# An antibody Fv against a ubiquitin family protein from Parabasalia

A helix-borne arginine, surrounded by acidic antibody side chains, marked the starting site on this target, a ubiquitin family protein from Parabasalia. All structures and binding outcomes here were predicted by computation rather than measured.

Target sequence: MDNLDNQNTQVKEDGQEDGAGTINITITDPQGDEVLFKIKRTAKMRRLFSAYCKRMSVDPDSMRFFHQGERINDDDTPDSLVLKDGAKIDAFVRQVAGAF

Starting Fv: VH: EVQLQQSGPELVQPGASVKISCKTSGYDLTYELMHWVKQSHGKSLEWIGGIYPSTGQASYKQSFKDKATLTVDKSSSTAYMELNSLTSEDSAVYYCATEDLDYWGQGTLVTVSA VL: DILLTQSPAILSVSPGERVSFSCRASQSVSNYLHWFQQRINGSPRLLIEYASDLLSGIPSRFSGSGSGTDFTLTINSVESEDIADYYCQQGYSPLTTFGSGTKLEIK

Co-folded model of the target and the binder:
Amino acid sequence: MDNLDNQNTQVKEDGQEDGAGTINITITDPQGDEVLFKIKRTAKMRRLFSAYCKRMSVDPDSMRFFHQGERINDDDTPDSLVLKDGAKIDAFVRQVAGAF
Amino acid sequence: EVQLQQSGPELVQPGASVKISCKTSGYDLTYELMHWVKQSHGKSLEWIGGIYPSTGQASYKQSFKDKATLTVDKSSSTAYMELNSLTSEDSAVYYCATEDLDYWGQGTLVTVSA
Amino acid sequence: DILLTQSPAILSVSPGERVSFSCRASQSVSNYLHWFQQRINGSPRLLIEYASDLLSGIPSRFSGSGSGTDFTLTINSVESEDIADYYCQQGYSPLTTFGSGTKLEIK
Repeated sequence: MDNLDNQNTQVKEDGQEDGAGTINITITDPQGDEVLFKIKRTAKMRRLFSAYCKRMSVDPDSMRFFHQGERINDDDTPDSLVLKDGAKIDAFVRQVAGAF
Repeated sequence: EVQLQQSGPELVQPGASVKISCKTSGYDLTYELMHWVKQSHGKSLEWIGGIYPSTGQASYKQSFKDKATLTVDKSSSTAYMELNSLTSEDSAVYYCATEDLDYWGQGTLVTVSA
Repeated sequence: DILLTQSPAILSVSPGERVSFSCRASQSVSNYLHWFQQRINGSPRLLIEYASDLLSGIPSRFSGSGSGTDFTLTINSVESEDIADYYCQQGYSPLTTFGSGTKLEIK
């Protein structure tokens, strides 16, 4: 069992207090390691992706993020994606070798 | 409301060490990286490093790896930065800041007397 | 390290004038470019994140634009309370860097 979820990162929008209107999201990397985040339902996903990439020490353009097989855009929010608490997001390395 | 309260100014001799505290309120340290930033008089901001309170893992800019040590006490919601072997080049204001850099401490002036 | 070059070093404008601050990155930072205000004796204050997203509580006279390597912060009608130093910062690289700064003066 993997207990790495203790490396949680909370993403906040513009000084909003925590607890009200927040959502827990798990990002799973290609190796299957999970990182838990807590963000406002109105926060743009780019804050989440930025926090993830910084934790993983990678450039943001090197990663792609999917929910249930659909690519997530930077301007999406948990609300616009209709995410539920505990939503899972898959992180994939962008395939830049071979020009695709 | 998120607030970061730093310890007061320090006047120290060369070769000494200082430990700066950053106490948070309204901010769950468990979930966010805490940044530390240096600003020498009249100069720009320089990132020192950051720490993830959940694991105690810290990362540092290379030039600060032998200078700074970042720690966190989750029970008191306080992050710390220790600066060792101080020289006049370490005289600066030091800030803590939240992961998205949207909340900053008030700064801690460290003056290393010649 | 990604170098952020701000120009000019000093902007001197009249009250009510439109002013623009330039930030150029040594390599692409996509839209991971953020703008800060620092008043004398104050802490940095985040104004704009991700090139163009204005933070809550920041006056609407502030705006940001750009992507890649060239970014602009604009104040469309400068007020006396805007006297401060302005910094850009990139969060693209794990090694976060800040720009050299531009001082805004009101003449």

That arginine was Arg47. Numbering runs sequentially along each chain rather than by an antibody scheme. Residues marked heavy or light belong to the binder, and all others to the target. Each variant was built on, and compared with, the parent sequence, meaning the best design up to that point.

## Heavy Y103F and light Y92Q

Heavy Tyr103 had no lasting target contact, while light Tyr92 lay against the target's Asp59, Pro60 and Asp61, hydrogen bonding to the last. Our calculations indicated that the replacements strongly disfavored complex formation. No reliable pose emerged. Losing the ring against Pro60 may have contributed, but the two effects could not be separated.

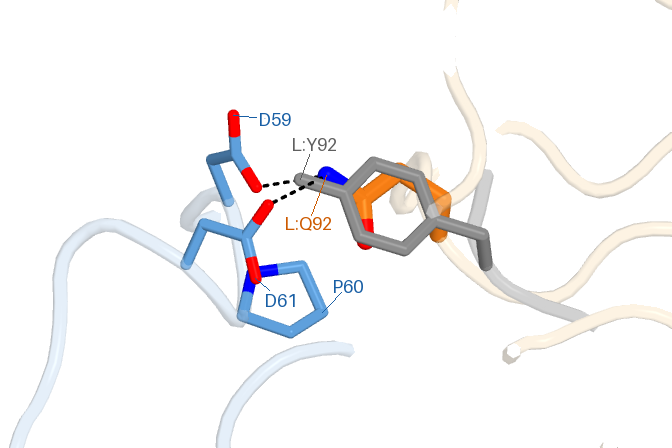
Light Y92Q near target Asp59, Pro60 and Asp61, with the old side chain gray, the new one orange and target residues blue. Only one of the repeated predictions is pictured each time, with dashes for its possible hydrogen bonds; the text counts only contacts that most of the models share.

## Light N31D and S56G

Light Asn31 grazed target Arg46, and light Ser56 made no consistent contact. Predicted binding improved, and this variant became the parent sequence. In a shifted pose, light Asp31 formed a salt bridge with Arg46, while light Asp53 lost its own. The new acid plausibly suited this basic patch, though it was never tested alone.

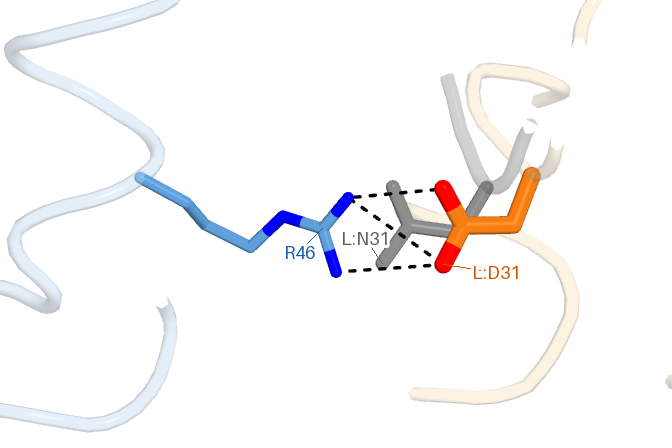
Light N31D beside target Arg46.

## Heavy L29F and T30L, light Y92K

Heavy Leu29 and Thr30 did not engage the target, whereas light Tyr92 covered Asp59 and Pro60 and hydrogen bonded to Asp61. This variant was predicted to bind worse and was dropped. Light Lys92 paired with both aspartates, but the pose moved and light Pro94 left Ser57. The heavy replacements made no contacts and may have acted by reshaping their loop.

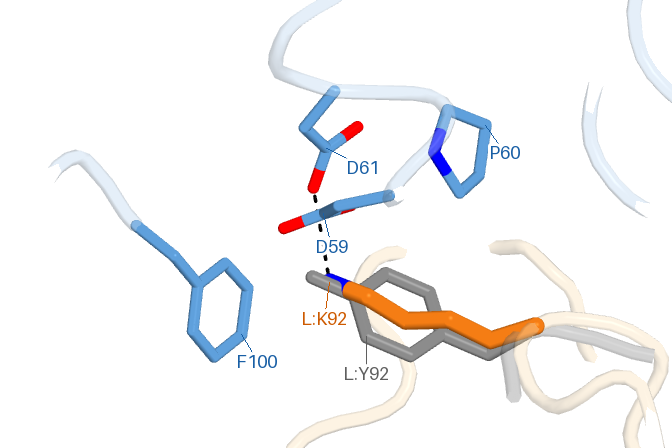
Light Y92K with target Asp59, Pro60 and Asp61.

## Heavy D102S and light E49Y

Heavy Asp102 and light framework residue Glu49 each formed a salt bridge with target Arg47. The model marked this variant as a far poorer binder and could not place it with confidence. Removing both acids probably left the arginine without enough countercharge.

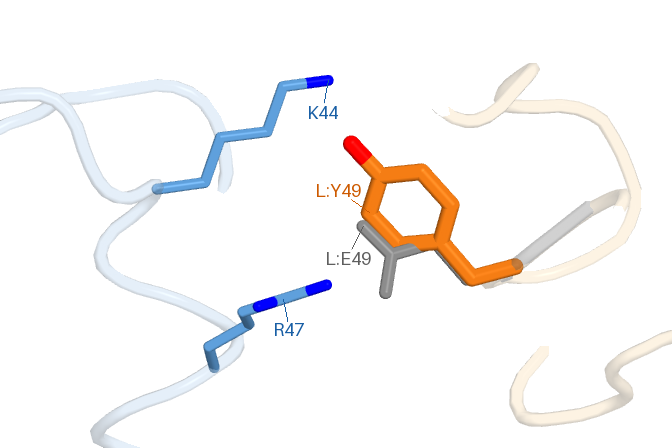
Light E49Y overlaid on the parent pose, near target Lys44 and Arg47.

## Heavy D100Y, light Y92K and S93T

Heavy Asp100 was salt bridged to target Arg47, light Tyr92 touched Asp59, Pro60 and Asp61, and light Ser93 had no stable partner. Predicted association was favored over the parent sequence, and all three replacements were carried forward.

Heavy Tyr100 packed against Arg47 and Ala51. Light Lys92 rested on Pro60 and paired with Asp61, and light Thr93 skimmed Lys54. Heavy Tyr103 gained a hydrogen bond to Lys40, and light Pro94 moved from Ser57 to Lys54. With other acids still serving Arg47, a ring may have added useful packing. Y92K had also appeared in a poorer variant, so its own contribution remained uncertain.

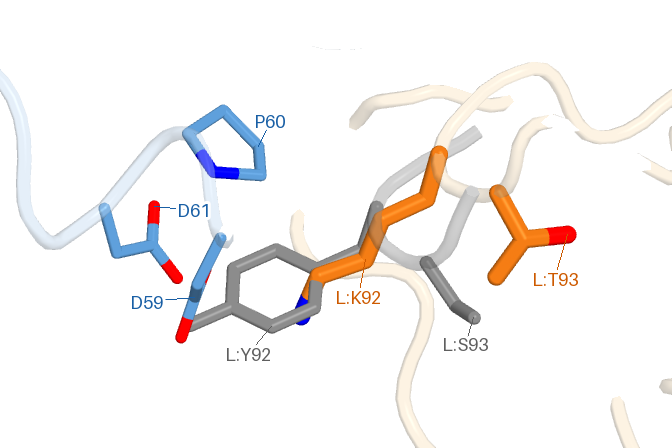
Light Y92K and S93T with target Asp59, Pro60 and Asp61.

## Light D53E and P94A

Light Asp53 paired with target Lys44 while sitting near the like-charged Asp75, and light Pro94 leaned on Lys54. Our calculations indicated that the replacements were roughly neutral toward complex formation, so the parent sequence stayed. Light Glu53 kept both the attraction and the repulsion. Light Ala94 scarcely reached Lys54, a loss perhaps offset by a new salt bridge between heavy Glu99 and Arg55.

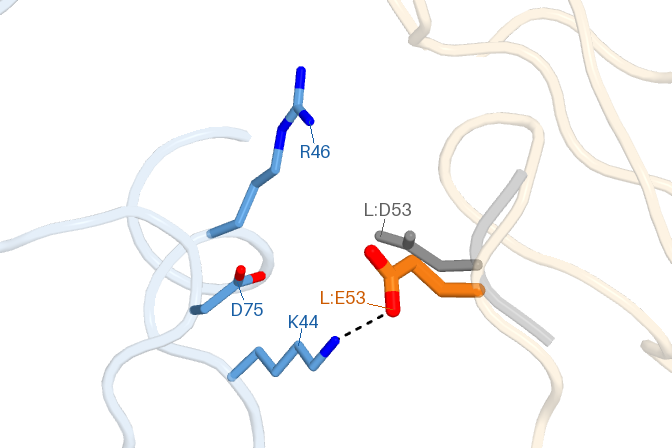
Light D53E near target Lys44, Arg46 and Asp75.

## Light Y32D and Y50D

Light Tyr32 sat against target Pro60, and light Tyr50 packed along Arg46 and hydrogen bonded to its backbone. Predicted binding was severely impaired, leaving no dependable pose. Although the site was rich in basic residues, short acids presumably could not supply the broad packing surface of these rings.

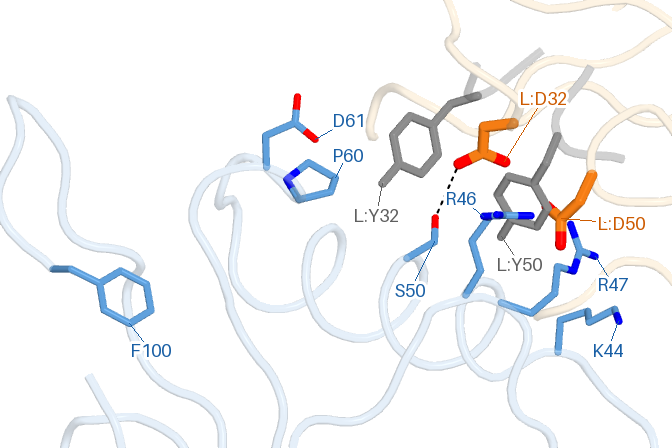
Light Y32D and Y50D with target Arg46, Arg47, Ser50 and Pro60.

## Heavy Y100S and D102I, light Y50E

Heavy Tyr100 lay on target Arg47 and Ala51, heavy Asp102 paired with Arg47, and light Tyr50 held Arg46. The variant was expected to bind much worse, and no convincing complex was found. Stripping packing and a salt bridge from the adjacent arginines probably cost more than a new glutamate could repay.

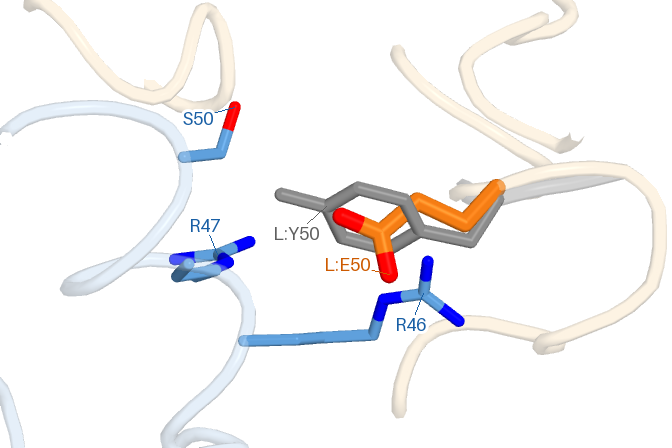
Light Y50E overlaid on the parent pose, with target Arg46, Arg47 and Ser50.

## Heavy Y31W, light Y50R and G91R

Heavy Tyr31 covered the target strand at Leu36, Phe37 and Lys38. Light Tyr50 held Arg46, and light Gly91 brushed Ser50 and Lys54. The prediction was for far weaker binding, with no settled pose. The added arginines would have faced a positively charged helix, making repulsion a likely factor.

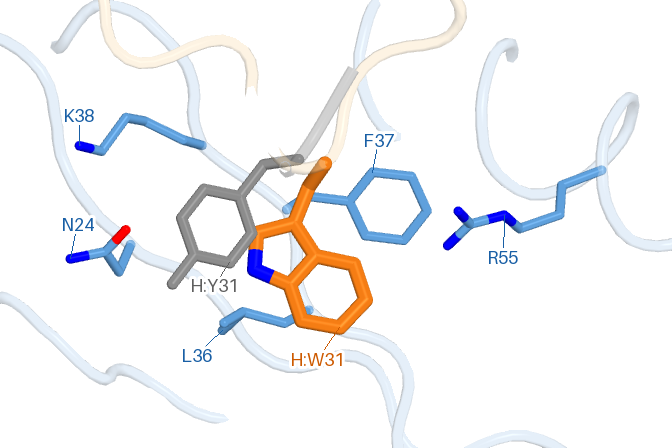
Heavy Y31W overlaid on the parent pose, with target Leu36, Phe37 and Lys38.

## Heavy D28L and light S30N

Heavy Asp28 packed and formed a salt bridge with target Lys38, and light Ser30 hydrogen bonded to Asp61. Computed association was disfavored relative to the parent sequence. Heavy Leu28 made no lasting contact. Light Asn30 kept the hydrogen bond, but light Lys92 lost its pairing with Asp61. Weaker charge pairing in both places may explain the decline.

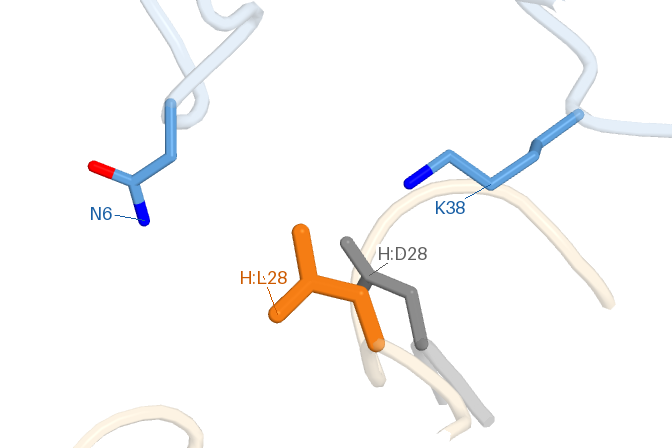
Heavy D28L near target Asn6 and Lys38.

## Heavy D102V and light Y32W

Heavy Asp102 paired with target Arg47, and light Tyr32 rested on Pro60. Our calculations indicated that these replacements greatly disfavored complex formation. The pose shifted, with heavy Val102 meeting Lys12 and light Trp32 covering Ser50 and Pro60. Heavy Asp28 and Tyr31 lost their hold on Lys38, and heavy Tyr103 its bond to Lys40. Either the missing acid or the larger ring could have pulled the heavy chain off the strand.

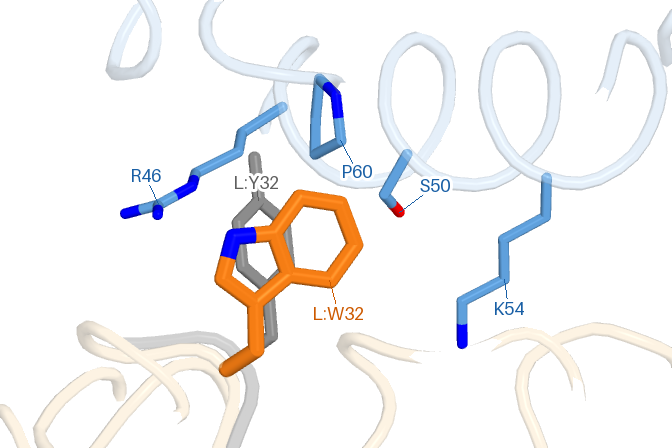
Light Y32W with target Ser50 and Pro60, the old binder overlaid on the new pose.

## Heavy Y52N and Y103L, light G91Y

Heavy Tyr52 lay against target Arg55, heavy Tyr103 hydrogen bonded to Lys40, and light Gly91 was just within reach of Ser50 and Lys54. Predicted binding was about preserved, and the parent sequence was retained.

In an altered pose, light Tyr91 packed on Ser50 and Lys54, while heavy Tyr31, Leu33 and Trp47 gained Asn24, Arg55 and Lys54, respectively. Heavy Asn52 only grazed Arg55, heavy Leu103 lost contact, and the salt bridge to Lys38 disappeared. Gains and losses apparently balanced.

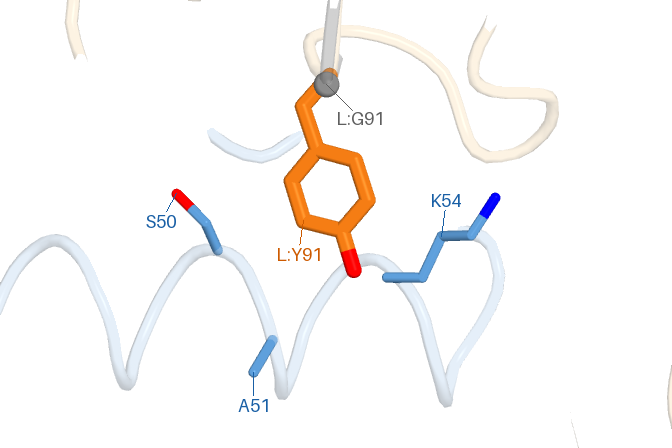
Light G91Y with target Ser50, Ala51 and Lys54.

## Heavy D28T and Y52W, light Y32F

Heavy Asp28 paired with target Lys38, heavy Tyr52 lay on Arg55, and light Tyr32 on Pro60. This variant was predicted to bind less well. Both new rings kept their partners, but heavy Thr28 hardly reached Lys38 and light Pro94 slipped off Lys54. The missing salt bridge was one plausible cause.

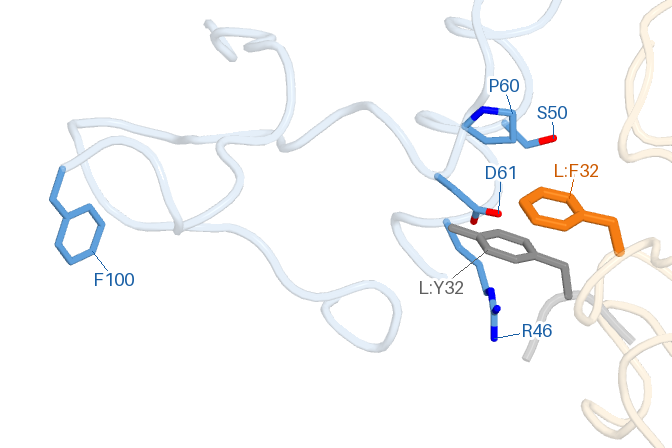
Light Y32F with target Arg46, Ser50 and Pro60.

## Heavy S54R and D102V, light Y32L

Heavy Ser54 had no regular partner, heavy Asp102 paired with target Arg47, and light Tyr32 packed against Pro60. The model rated this variant a much weaker binder. Only glancing contacts resulted: heavy Arg54 with Leu36, heavy Val102 with Arg47, and light Leu32 with Arg46 and Pro60. Heavy Glu99 gained a salt bridge to Arg55, but heavy Asp28 lost its own to Lys38. Poorer charge pairing and looser packing probably both mattered.

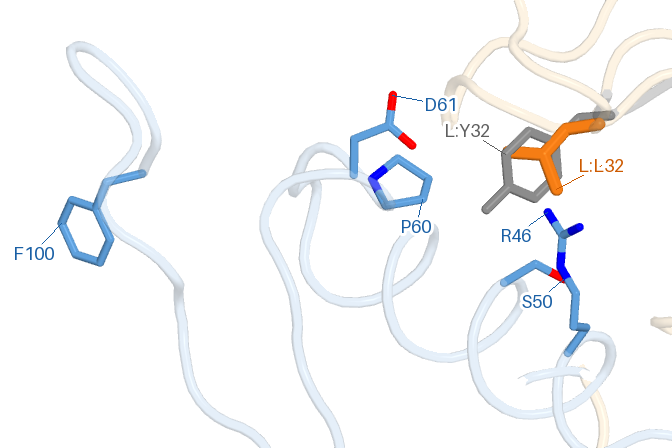
Light Y32L with target Arg46, Ser50 and Pro60.

## Heavy Y31I and S54D, light E49D

Heavy Tyr31 spanned target Leu36, Phe37 and Lys38, heavy Ser54 was unengaged, and light Glu49 paired with Arg47. Predicted association was favored, and this variant became the parent sequence.

Heavy Ile31 packed against Leu36 and Lys38, heavy Asp54 formed a salt bridge with Arg55, and light Asp49 kept the one to Arg47. Heavy Glu32 reached Lys38, heavy Tyr100 traded Ala51 for a hydrogen bond to the Lys38 backbone, and light Pro94 regained Ser57. The new charge pair and a closer fit along the strand may have shared the credit.

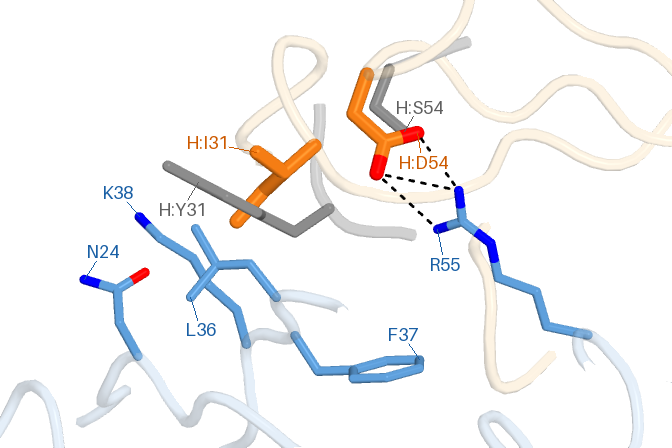
Heavy Y31I and S54D with target Leu36, Phe37, Lys38 and Arg55.

## Light Y32R, Y50W and D53Y

Light Tyr32 rested on target Pro60, light Tyr50 lay along Arg46 and Arg47 with a bond to the Arg46 backbone, and light Asp53 paired with Lys44. Our calculations indicated that the replacements strongly disfavored complex formation, and they yielded no trustworthy pose. Added positive charge, a lost acid and a missing tyrosine hydroxyl could all have contributed.

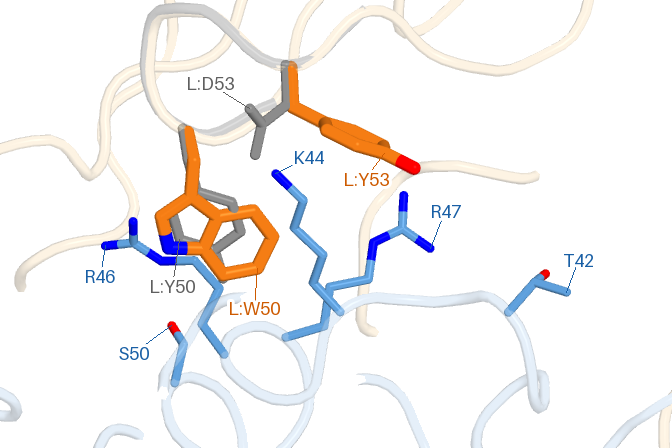
Light Y50W and D53Y overlaid on the parent pose, with target Lys44, Arg46 and Arg47.

## Heavy D28S, I31F and Y52F

Heavy Asp28 paired with target Lys38, heavy Ile31 touched Leu36 and Lys38, and heavy Tyr52 lay on Arg55. Predicted binding was greatly impaired. Heavy Phe52 stayed on Arg55, and heavy Phe31 kept Leu36 and made a backbone hydrogen bond to Arg55. However, heavy Ser28, Phe31, Glu32 and Tyr100 all lacked the earlier contacts with Lys38, which suggested that the grip on the strand had loosened.

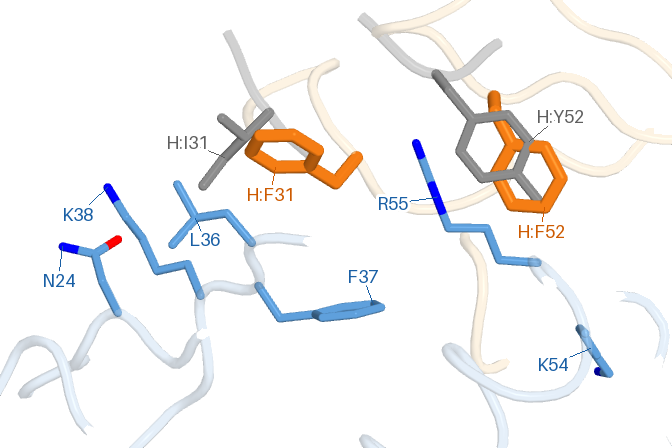
Heavy I31F and Y52F with target Leu36, Lys38 and Arg55.

## The resulting design

The best design carried heavy Y31I, S54D and D100Y with light N31D, E49D, S56G, Y92K and S93T. It was predicted to bind far better than the starting Fv, through a confidently modelled interface.

Final Fv: VH: EVQLQQSGPELVQPGASVKISCKTSGYDLTIELMHWVKQSHGKSLEWIGGIYPDTGQASYKQSFKDKATLTVDKSSSTAYMELNSLTSEDSAVYYCATEYLDYWGQGTLVTVSA VL: DILLTQSPAILSVSPGERVSFSCRASQSVSDYLHWFQQRINGSPRLLIDYASDLLGGIPSRFSGSGSGTDFTLTINSVESEDIADYYCQQGKTPLTTFGSGTKLEIK

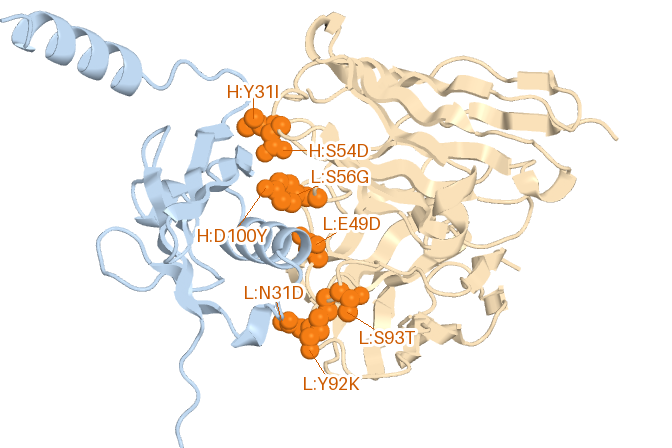
The final complex, with the target pale blue, the binder pale orange and side chains that differ from the start as orange spheres.

## What the target wanted from a binder

The predictions favored acids facing the target's basic residues: heavy Asp102 and light Asp49 for Arg47, light Asp31 for Arg46, light Asp53 for Lys44, heavy Asp28 for Lys38 and heavy Asp54 for Arg55. Glutamate also served at light 49 and 53. The target's Asp61 reversed the pattern, accepting light Lys92 and a hydrogen bond from light Ser30.

Tyrosines supplied much of the packing, with light Tyr50 and heavy Tyr100 on the adjacent arginines, light Tyr32 on Pro60 and heavy Tyr52 on Arg55. Along the strand, heavy Ile31 fitted against Leu36 and Lys38, and heavy Tyr103 bonded to Lys40.

Every variant that replaced heavy Asp28, heavy Asp102, light Tyr32 or light Tyr50 fared worse, although always alongside other replacements. The predictions therefore favored keeping those residues, and avoiding new arginines near the basic helix or swapping the light chain's central rings for acids.